# Designing a minibinder for a single-stranded DNA-binding protein

How can a small helical protein grip a run of β-strands where charged, polar and oily side chains sit side by side? It must cover the oily ones while leaving the charges either paired or in water. That is the problem posed by this site on a single-stranded DNA-binding protein from Bacillota. All structures and outcomes here are computed, and none has been checked by experiment.

Target sequence: MNKVFLIGRMTSEPELRYTNTQTAVLRFSVALDRGKDKNGADRGADFPSVLAFGRTAENLSKFVGKGNRVAIDGHIHTGKYTKQNGDTVYTTDVIVDRVEFIDWKESGPKPDNQAPAGFETISDDDVPF

Starting binder, with three helices and 63 residues: MSELLKEIIDLLKELAEMMTEEQRKGLMEQLDEVMKEGPDEESLREMMTIAAKYFFAVLDDRQ

Predicted structure:
């Protein structure tokens, strides 16, 4: 049995690429929070590399951005590839079989409920980066 | 299944234009190993995964 179920936040803009025949290939990382220790301190996170193909890759790229949560139903693939310089690189990736969307980018303009008319707590403009 | 095989072949053609001979040999050896288990949907999915890893590897090297 080779199954992985992950819920985490996308940590980078997904790298969506299309082949010459328009097959989508997607690479991204997901942050898996380890929670807190007994003192309330963060224990950090895991950052597995994730690959998706075809319609799944397109939907992930369309609906999920950096910081959004995604649920992944997939499997682990271990392998290797040869760099242009001849070096062998060993890889471990999660391959998406199915995705469940939790948070997503809005497909249209944000409603005015994100405007200053009483919504004061958070906006993307307050992020220091 | 034939749709997935076509997608794999098309990706491999694109890769061949971007790869060194050593990379091409390494990719083909891995694909041949997968094909020894017979042509089924799981083998094709693995071939697509291997090809995609090489695709990103070539793109990474160009950076």
């Amino acid at each position: 049995m080779n199954k992985v179920f992950l819920i985490g936040r996308m940590t980078s803009e997904p790298e969506l690429r299309y082949t010459n025949t328009q097959t989508a290939v997607l690479r991204f990382s997901v942050a898996l929070d380890r929670g807190k220790d007994k003192n309330g301190a963060d224990r950090g996170a895991d950052f597995p590399s994730v690959l998706a193909f075809g319609r799944t890759a397109e939907n992930l790229s369309k609906f999920v951005g950096k910081g959004n949560r995604v649920a992944i139903d997939g499997h682990i693939h271990t392998g290797k590839y040869t760099k242009q310089n001849g070096d062998t690189v060993y890889t471990t990736d999660v391959i998406v079989d199915r995705v469940e969307f939790i948070d997503w980018k809005e497909s249209g303009p944000k409603p005015d409920n994100q405007a200053p008319a009483g919504f004061e707590t958070i906006s993307d403009d307050d992020v220091p980066f | 299944m034939s749709e997935l095989l076509k997608e794999i072949i098309d990706l491999l053609k694109e890769l061949a234009e971007m790869m060194t001979e050593e990379q091409r040999k390494g990719l083909m050896e891995q694909l041949d190993e997968v094909m020894k288990e017979g042509p089924d949907e799981e083998s094709l999915r693995e071939m697509m995964t291997i090809a995609a890893k090489y695709f990103f590897a070539v793109l990474d090297d160009r950076q």

Swaps always refer to the binder, and each candidate is made from and compared with the best design so far.

## 1. Candidate F56Y + A57V + L59A + D61M

Problem: In helix 3, binder F56 rests on target R17, V25, L26, R27 and L51. Binder A57, L59 and D61 meet target Y81, R17 and Q84, respectively. What does F56Y + A57V + L59A + D61M do?

Solution: The predicted effect is strongly negative, so the starting design stays. Y56 hydrogen-bonds to the target backbone at E15 and R27 but leaves L51. A59 scarcely reaches target R17, M61 loses a hydrogen bond to target Q84, and binder D60 switches its salt bridge from target R27 to R17. Several losses may add up here.

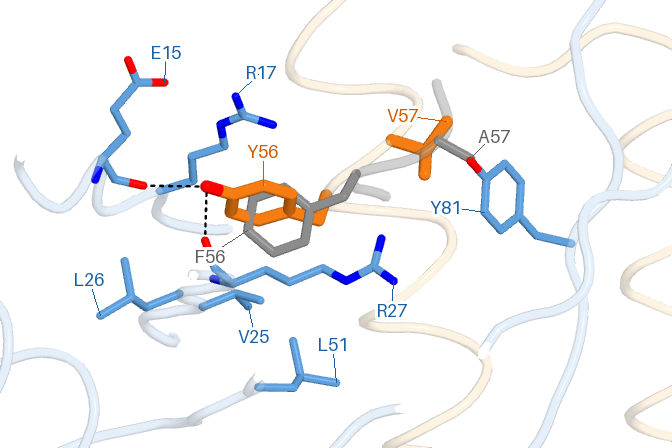
F56Y and A57V near target R17, V25, R27, L51 and Y81, with old side chains gray, new ones orange and target residues blue. Throughout, dashed lines are the polar contacts of just the one model drawn; only those that persist from model to model count as bonds in the text.

## 2. Candidate E14Q + Q23H + K53E + D61V

Problem: Binder E14, Q23 and D61 hydrogen-bond to the target backbone at N20, T82 and Q84, respectively, and binder K53 forms a salt bridge with target D93. How does E14Q + Q23H + K53E + D61V fare?

Solution: It is computed to be highly unfavorable and is dropped. The binder cannot be placed reliably, so its new contacts are unknown. Repulsion between E53 and target D93 is plausible but cannot be separated from the other changes.

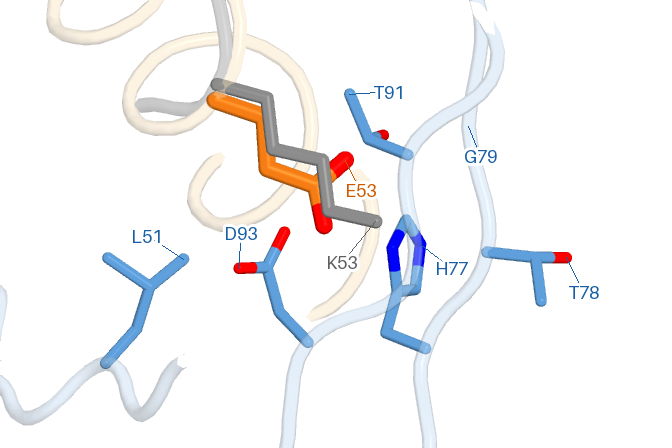
K53E beside target L51, H77, T91 and D93.

## 3. Candidate F56D

Problem: The ring of binder F56 covers target V25, L26 and L51 and lies against R17 and R27. What happens when F56D puts an acid there?

Solution: The swap is predicted to weaken binding and is not kept. D56 forms salt bridges with both target arginines but gives up V25, L26 and L51. Exposed charge pairs apparently cannot repay the lost hydrophobic cover.

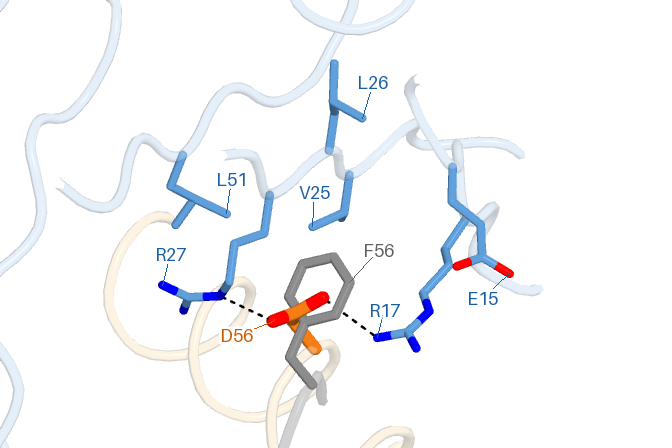
F56D among target R17, V25, L26, R27 and L51.

## 4. Candidate D60M

Problem: Binder D60, late in helix 3, pairs with target R27 but also sits near the like charge of target E15. What does the uncharged D60M bring?

Solution: A large negative effect is predicted, and D60 stays. M60 only grazes either residue, suggesting that the salt bridge is worth more than relief from the repulsion.

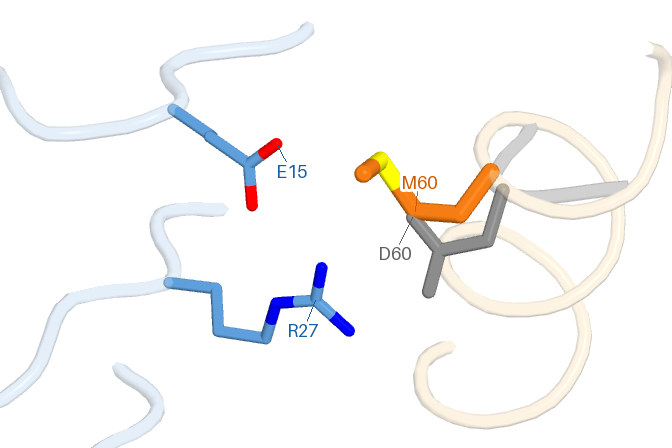
D60M next to target E15 and R27.

## 5. Candidate E22Y

Problem: Binder E22, in helix 2, leans on target T82. What difference does E22Y make?

Solution: The predicted effect is neutral, and E22 is retained. Y22 shifts onto target N85 and G86. At target Q84, a backbone hydrogen bond from binder T20 appears as the one from D61 goes, so gains and losses may cancel.

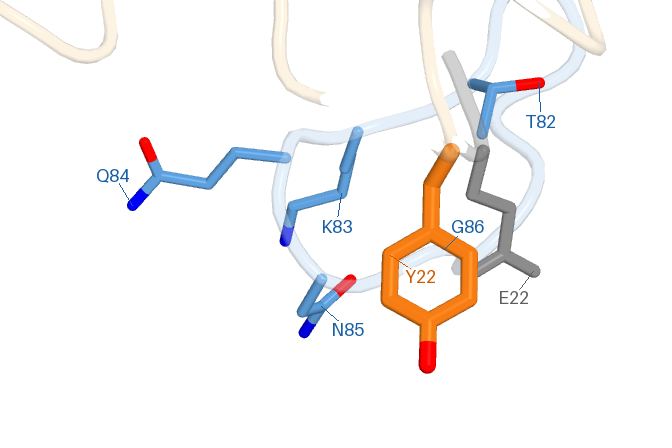
E22Y along target T82, K83, Q84, N85 and G86.

## 6. Candidate Q23N

Problem: Binder Q23, in helix 2, hydrogen-bonds to the backbone of target T82 and lies along T82, K83 and Q84. How does Q23N, one carbon shorter, compare?

Solution: It is computed to be unfavorable and is set aside. N23 keeps the backbone bond and adds a hydrogen bond to target Y81, but no longer lies along T82 to Q84. Glutamine's reach probably matters.

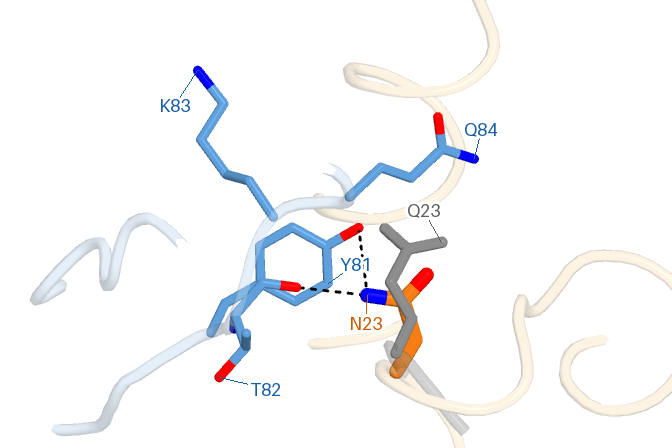
Q23N beside target Y81, T82, K83 and Q84.

## 7. Candidate G26D

Problem: Binder G26, in helix 2, makes only glancing contact with target T82. What follows from G26D?

Solution: The swap is predicted to strengthen binding and gives the new best design so far. D26 forms a salt bridge with target K80, a likely source of the gain. Replacing a flexible glycine may also steady the helix.

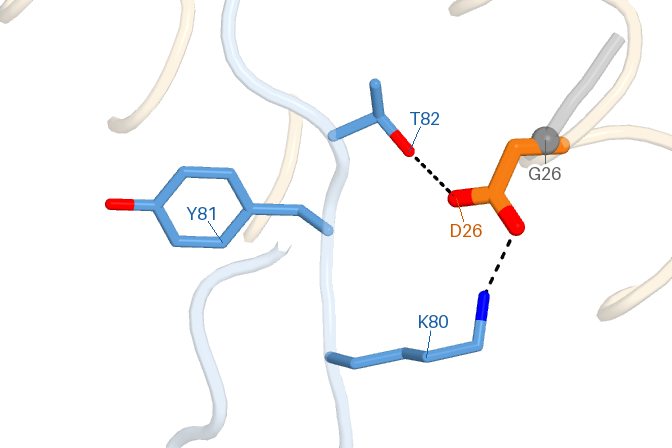
G26D near target K80, Y81 and T82.

## 8. Candidate E37R + R45D + K53I + D61E

Problem: Binder E37 and R45 have no lasting target contact. Binder K53 touches target L51 and bonds to H77, T91 and D93, while binder D61 holds target Q84. What comes of E37R + R45D + K53I + D61E?

Solution: The predicted effect is positive, and all four swaps carry forward. E61 keeps the Q84 backbone bond and also reaches target K83, while R37 and D45 find no steady partner. I53 abandons the lysine's polar network and only brushes the target. Perhaps burying lysine was costly, but the contacts do not explain the gain well, and no single swap can claim it.

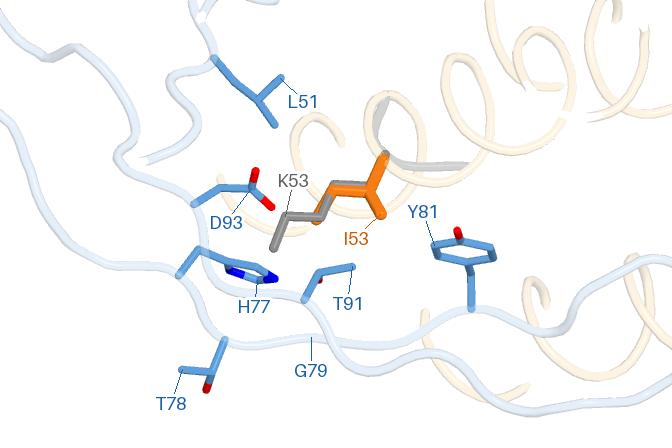
K53I facing target L51, H77, Y81, T91 and D93.

## 9. Candidate Q23T + Y54W + F55Y + A57V

Problem: Binder Q23 and Y54 both hydrogen-bond to the backbone of target T82. Binder Y54 and A57 touch target Y81, and binder F55 touches target R17. Where does Q23T + Y54W + F55Y + A57V lead?

Solution: This set is predicted to weaken binding greatly and is discarded. W54 and V57 stay on target Y81, and Y55 adds target T19 and V25. However, both T82 backbone bonds vanish, as does binder D26's salt bridge to target K80. Losing this polar cluster is the likeliest explanation.

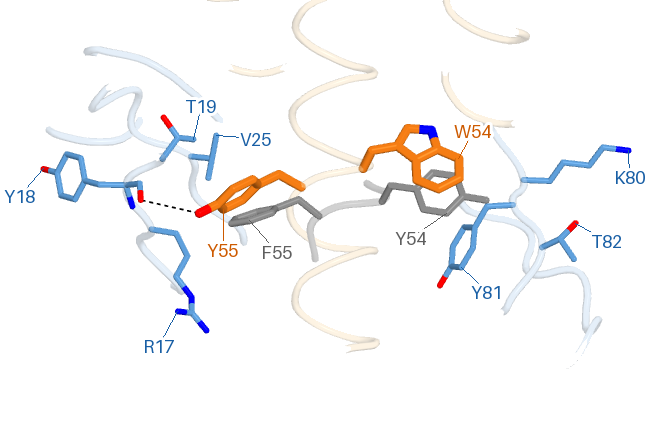
F55Y and Y54W with target R17, T19, V25, Y81 and T82.

## 10. Candidate Q30T + I50S + A52V + E61D

Problem: Binder Q30 hydrogen-bonds to the backbone of target K80. Binder I50 grazes target H77, A52 touches target F53, and E61 meets target K83 and Q84. What is the result of Q30T + I50S + A52V + E61D?

Solution: The combination is computed to be very unfavorable, and the best design so far stands. V52 adds target V25 and D61 keeps the glutamate's contacts, but T30 loses hold of the target and binder Q23 slips off target T82 and K83. Helix 2 may be less well anchored, and S50 may weaken the binder's own core.

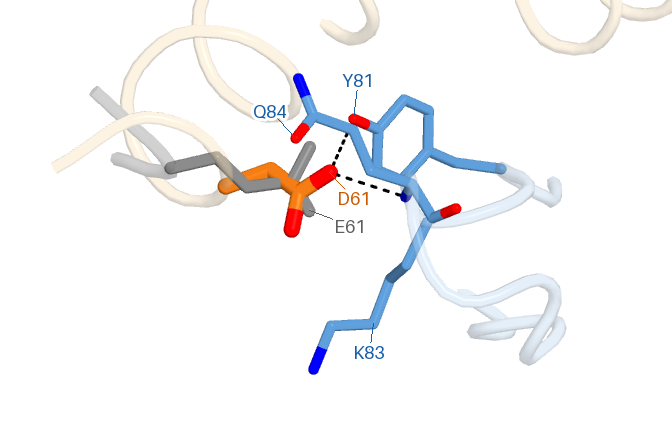
E61D near target Y81, K83 and Q84.

## 11. Candidate F55Y

Problem: Binder F55, in helix 3, lies against target R17. What does the added hydroxyl of F55Y do?

Solution: Essentially no change is predicted, so F55 remains. Y55 makes the same contact, and its hydroxyl seems to find no partner.

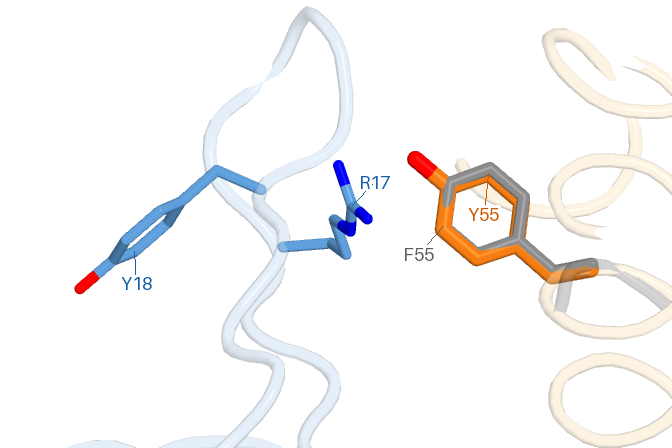
F55Y beside target R17 and Y18.

## 12. Candidate A52V

Problem: Binder A52, in helix 3, touches target F53. How does A52V fare alone?

Solution: It is computed to be favorable and joins the best design so far. V52 touches both target V25 and F53, probably filling hydrophobic space that alanine leaves empty. In candidate 10, the accompanying swaps appear to have masked this benefit.

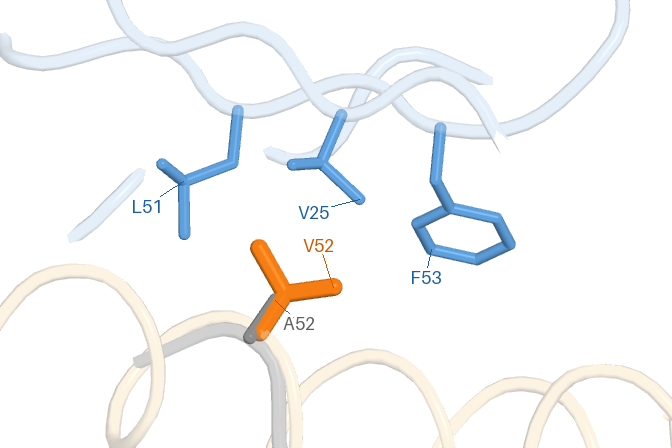
A52V facing target V25, L51 and F53.

## 13. Candidate F55Y

Problem: With V52 in place, binder F55 touches target V25 as well as R17. What does F55Y do in this setting?

Solution: The predicted effect is again neutral, and the swap is not adopted. Y55 keeps both contacts, which suggests that the shared ring does the work.

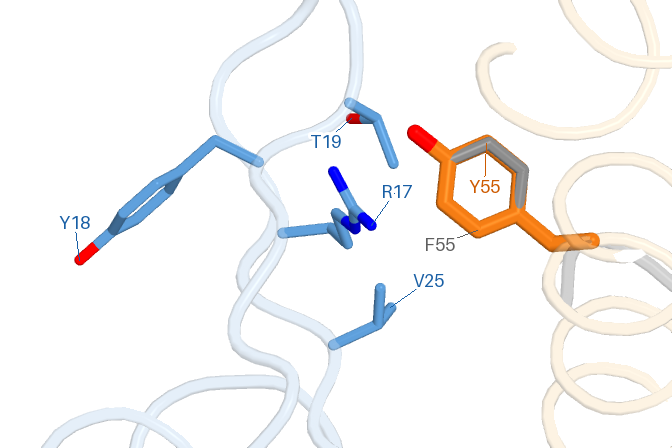
F55Y with target R17, Y18, T19 and V25.

## 14. Candidate D26E + E46Q + I50Q + E61K

Problem: Binder D26 pairs with target K80 and hydrogen-bonds to T82. Binder E46 and I50 skim target H77, and binder E61 holds target K83 and Q84. What does D26E + E46Q + I50Q + E61K produce?

Solution: Binding is predicted to weaken sharply, so none of these is kept. Q50 gains a bond to the target K80 backbone, but E26 loses the salt bridge, and K61 loses Q84 while bringing a positive charge near target K83. Poorer charge matching at both lysines probably contributes.

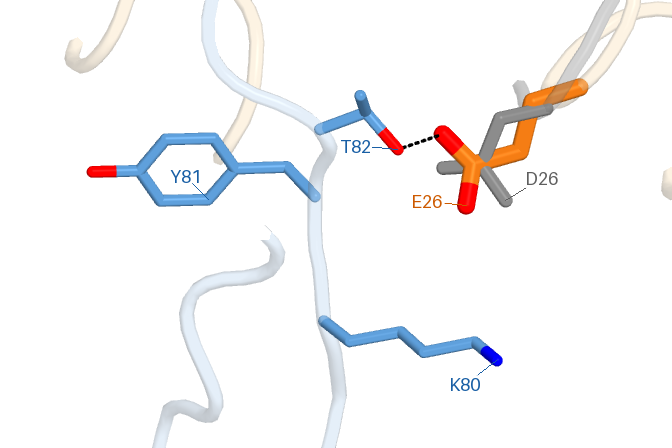
D26E near target K80, Y81 and T82.

## 15. Candidate M1S + K6R + E7M + F55Y

Problem: Binder M1 and K6 make no sustained target contact. Binder E7, in helix 1, touches target T23, and binder F55 rests on target R17 and V25. How does M1S + K6R + E7M + F55Y turn out?

Solution: The predicted effect is positive, making this the best design so far. M7 spreads across target T23, F53 and G54, and binder V52 now reaches target L51. S1 and R6 stay off the interface, and Y55 keeps the same contacts. Methionine's cover of target F53 is the most plausible cause, though E7M is not tested alone.

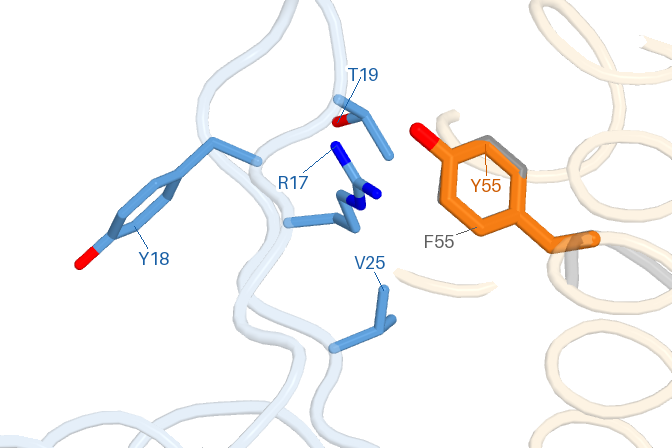
F55Y alongside target R17, Y18, T19 and V25.

## 16. Candidate Q23M

Problem: Binder Q23 still bonds to the backbone of target T82 and lies along T82 to Q84. What happens with Q23M, similar in length but nonpolar?

Solution: The swap is computed to be unfavorable, and Q23 stays. M23 only skims target Y81 and T82, and nearby binder D26 loses its salt bridge to target K80. Taken with Q23N, this suggests that the position needs both length and an amide.

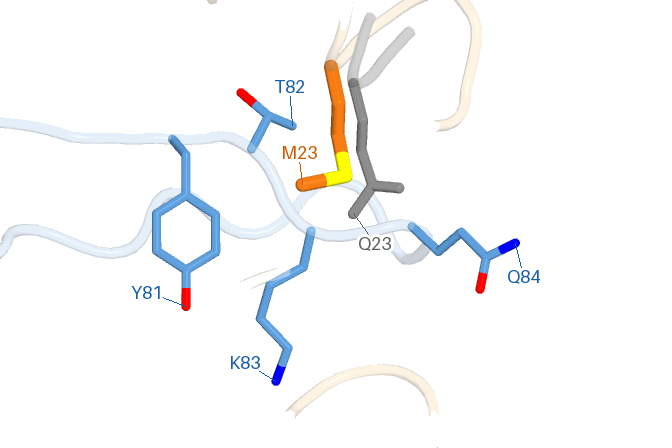
Q23M beside target Y81, T82, K83 and Q84.

## 17. Candidate L11V

Problem: Binder L11, in helix 1, lightly brushes target T19 and V25. What does the smaller L11V do?

Solution: Predicted binding is about unchanged, and L11 is kept. V11 grazes the same residues plus target T23, so neither side chain seems to contribute much to the interface.

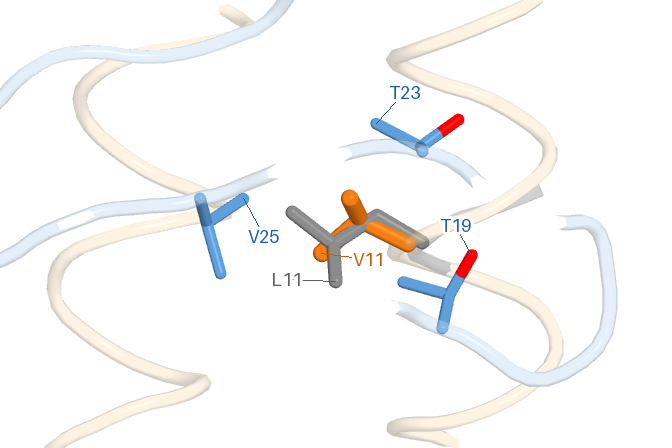
L11V near target T19, T23 and V25.

## The resulting design

Candidate 15 is the best overall, with a confidently modelled interface and predicted binding far better than at the start. It carries M1S + K6R + E7M + G26D + E37R + R45D + A52V + K53I + F55Y + D61E.

Final sequence: SSELLRMIIDLLKELAEMMTEEQRKDLMEQLDEVMKRGPDEESLDEMMTIAVIYYFAVLDERQ

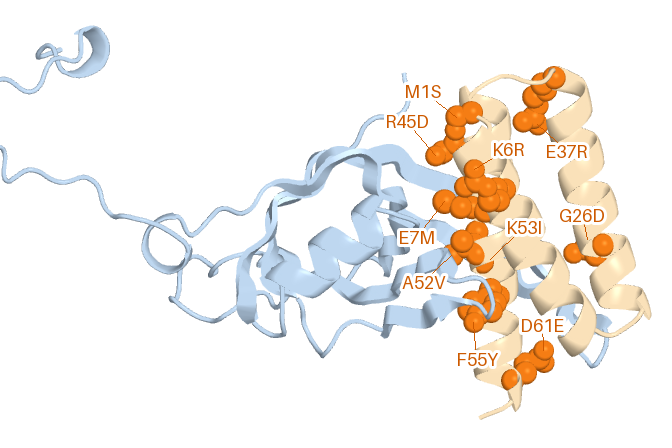
The whole final complex, with the target pale blue, the binder pale orange and side chains that differ from the start as orange spheres.

## What does this target want from a binder?

The predictions favor hydrophobic cover over target V25, L51 and F53, supplied by phenylalanine at binder position 56 and valine at 52. Methionine at 7 and isoleucine at 53 fit this pattern, though each arrives with other swaps.

Around that patch, they favor acids facing the target's positive residues: binder D26 at target K80, D60 at target R27 and, less certainly, E61 near target K83. The target backbone from K80 to Q84 calls for hydrogen-bonding partners, with the clearest support for binder Q23 and indirect support for Y54 and Q30. Binder positions 11, 22 and 55 tolerate the alternatives tried.

The predictions argue against trading the ring at binder position 56 for a charge, removing the acid at 60, and shortening Q23 or making it nonpolar. With less certainty, they also discourage a lysine at 61, where it faces target K83.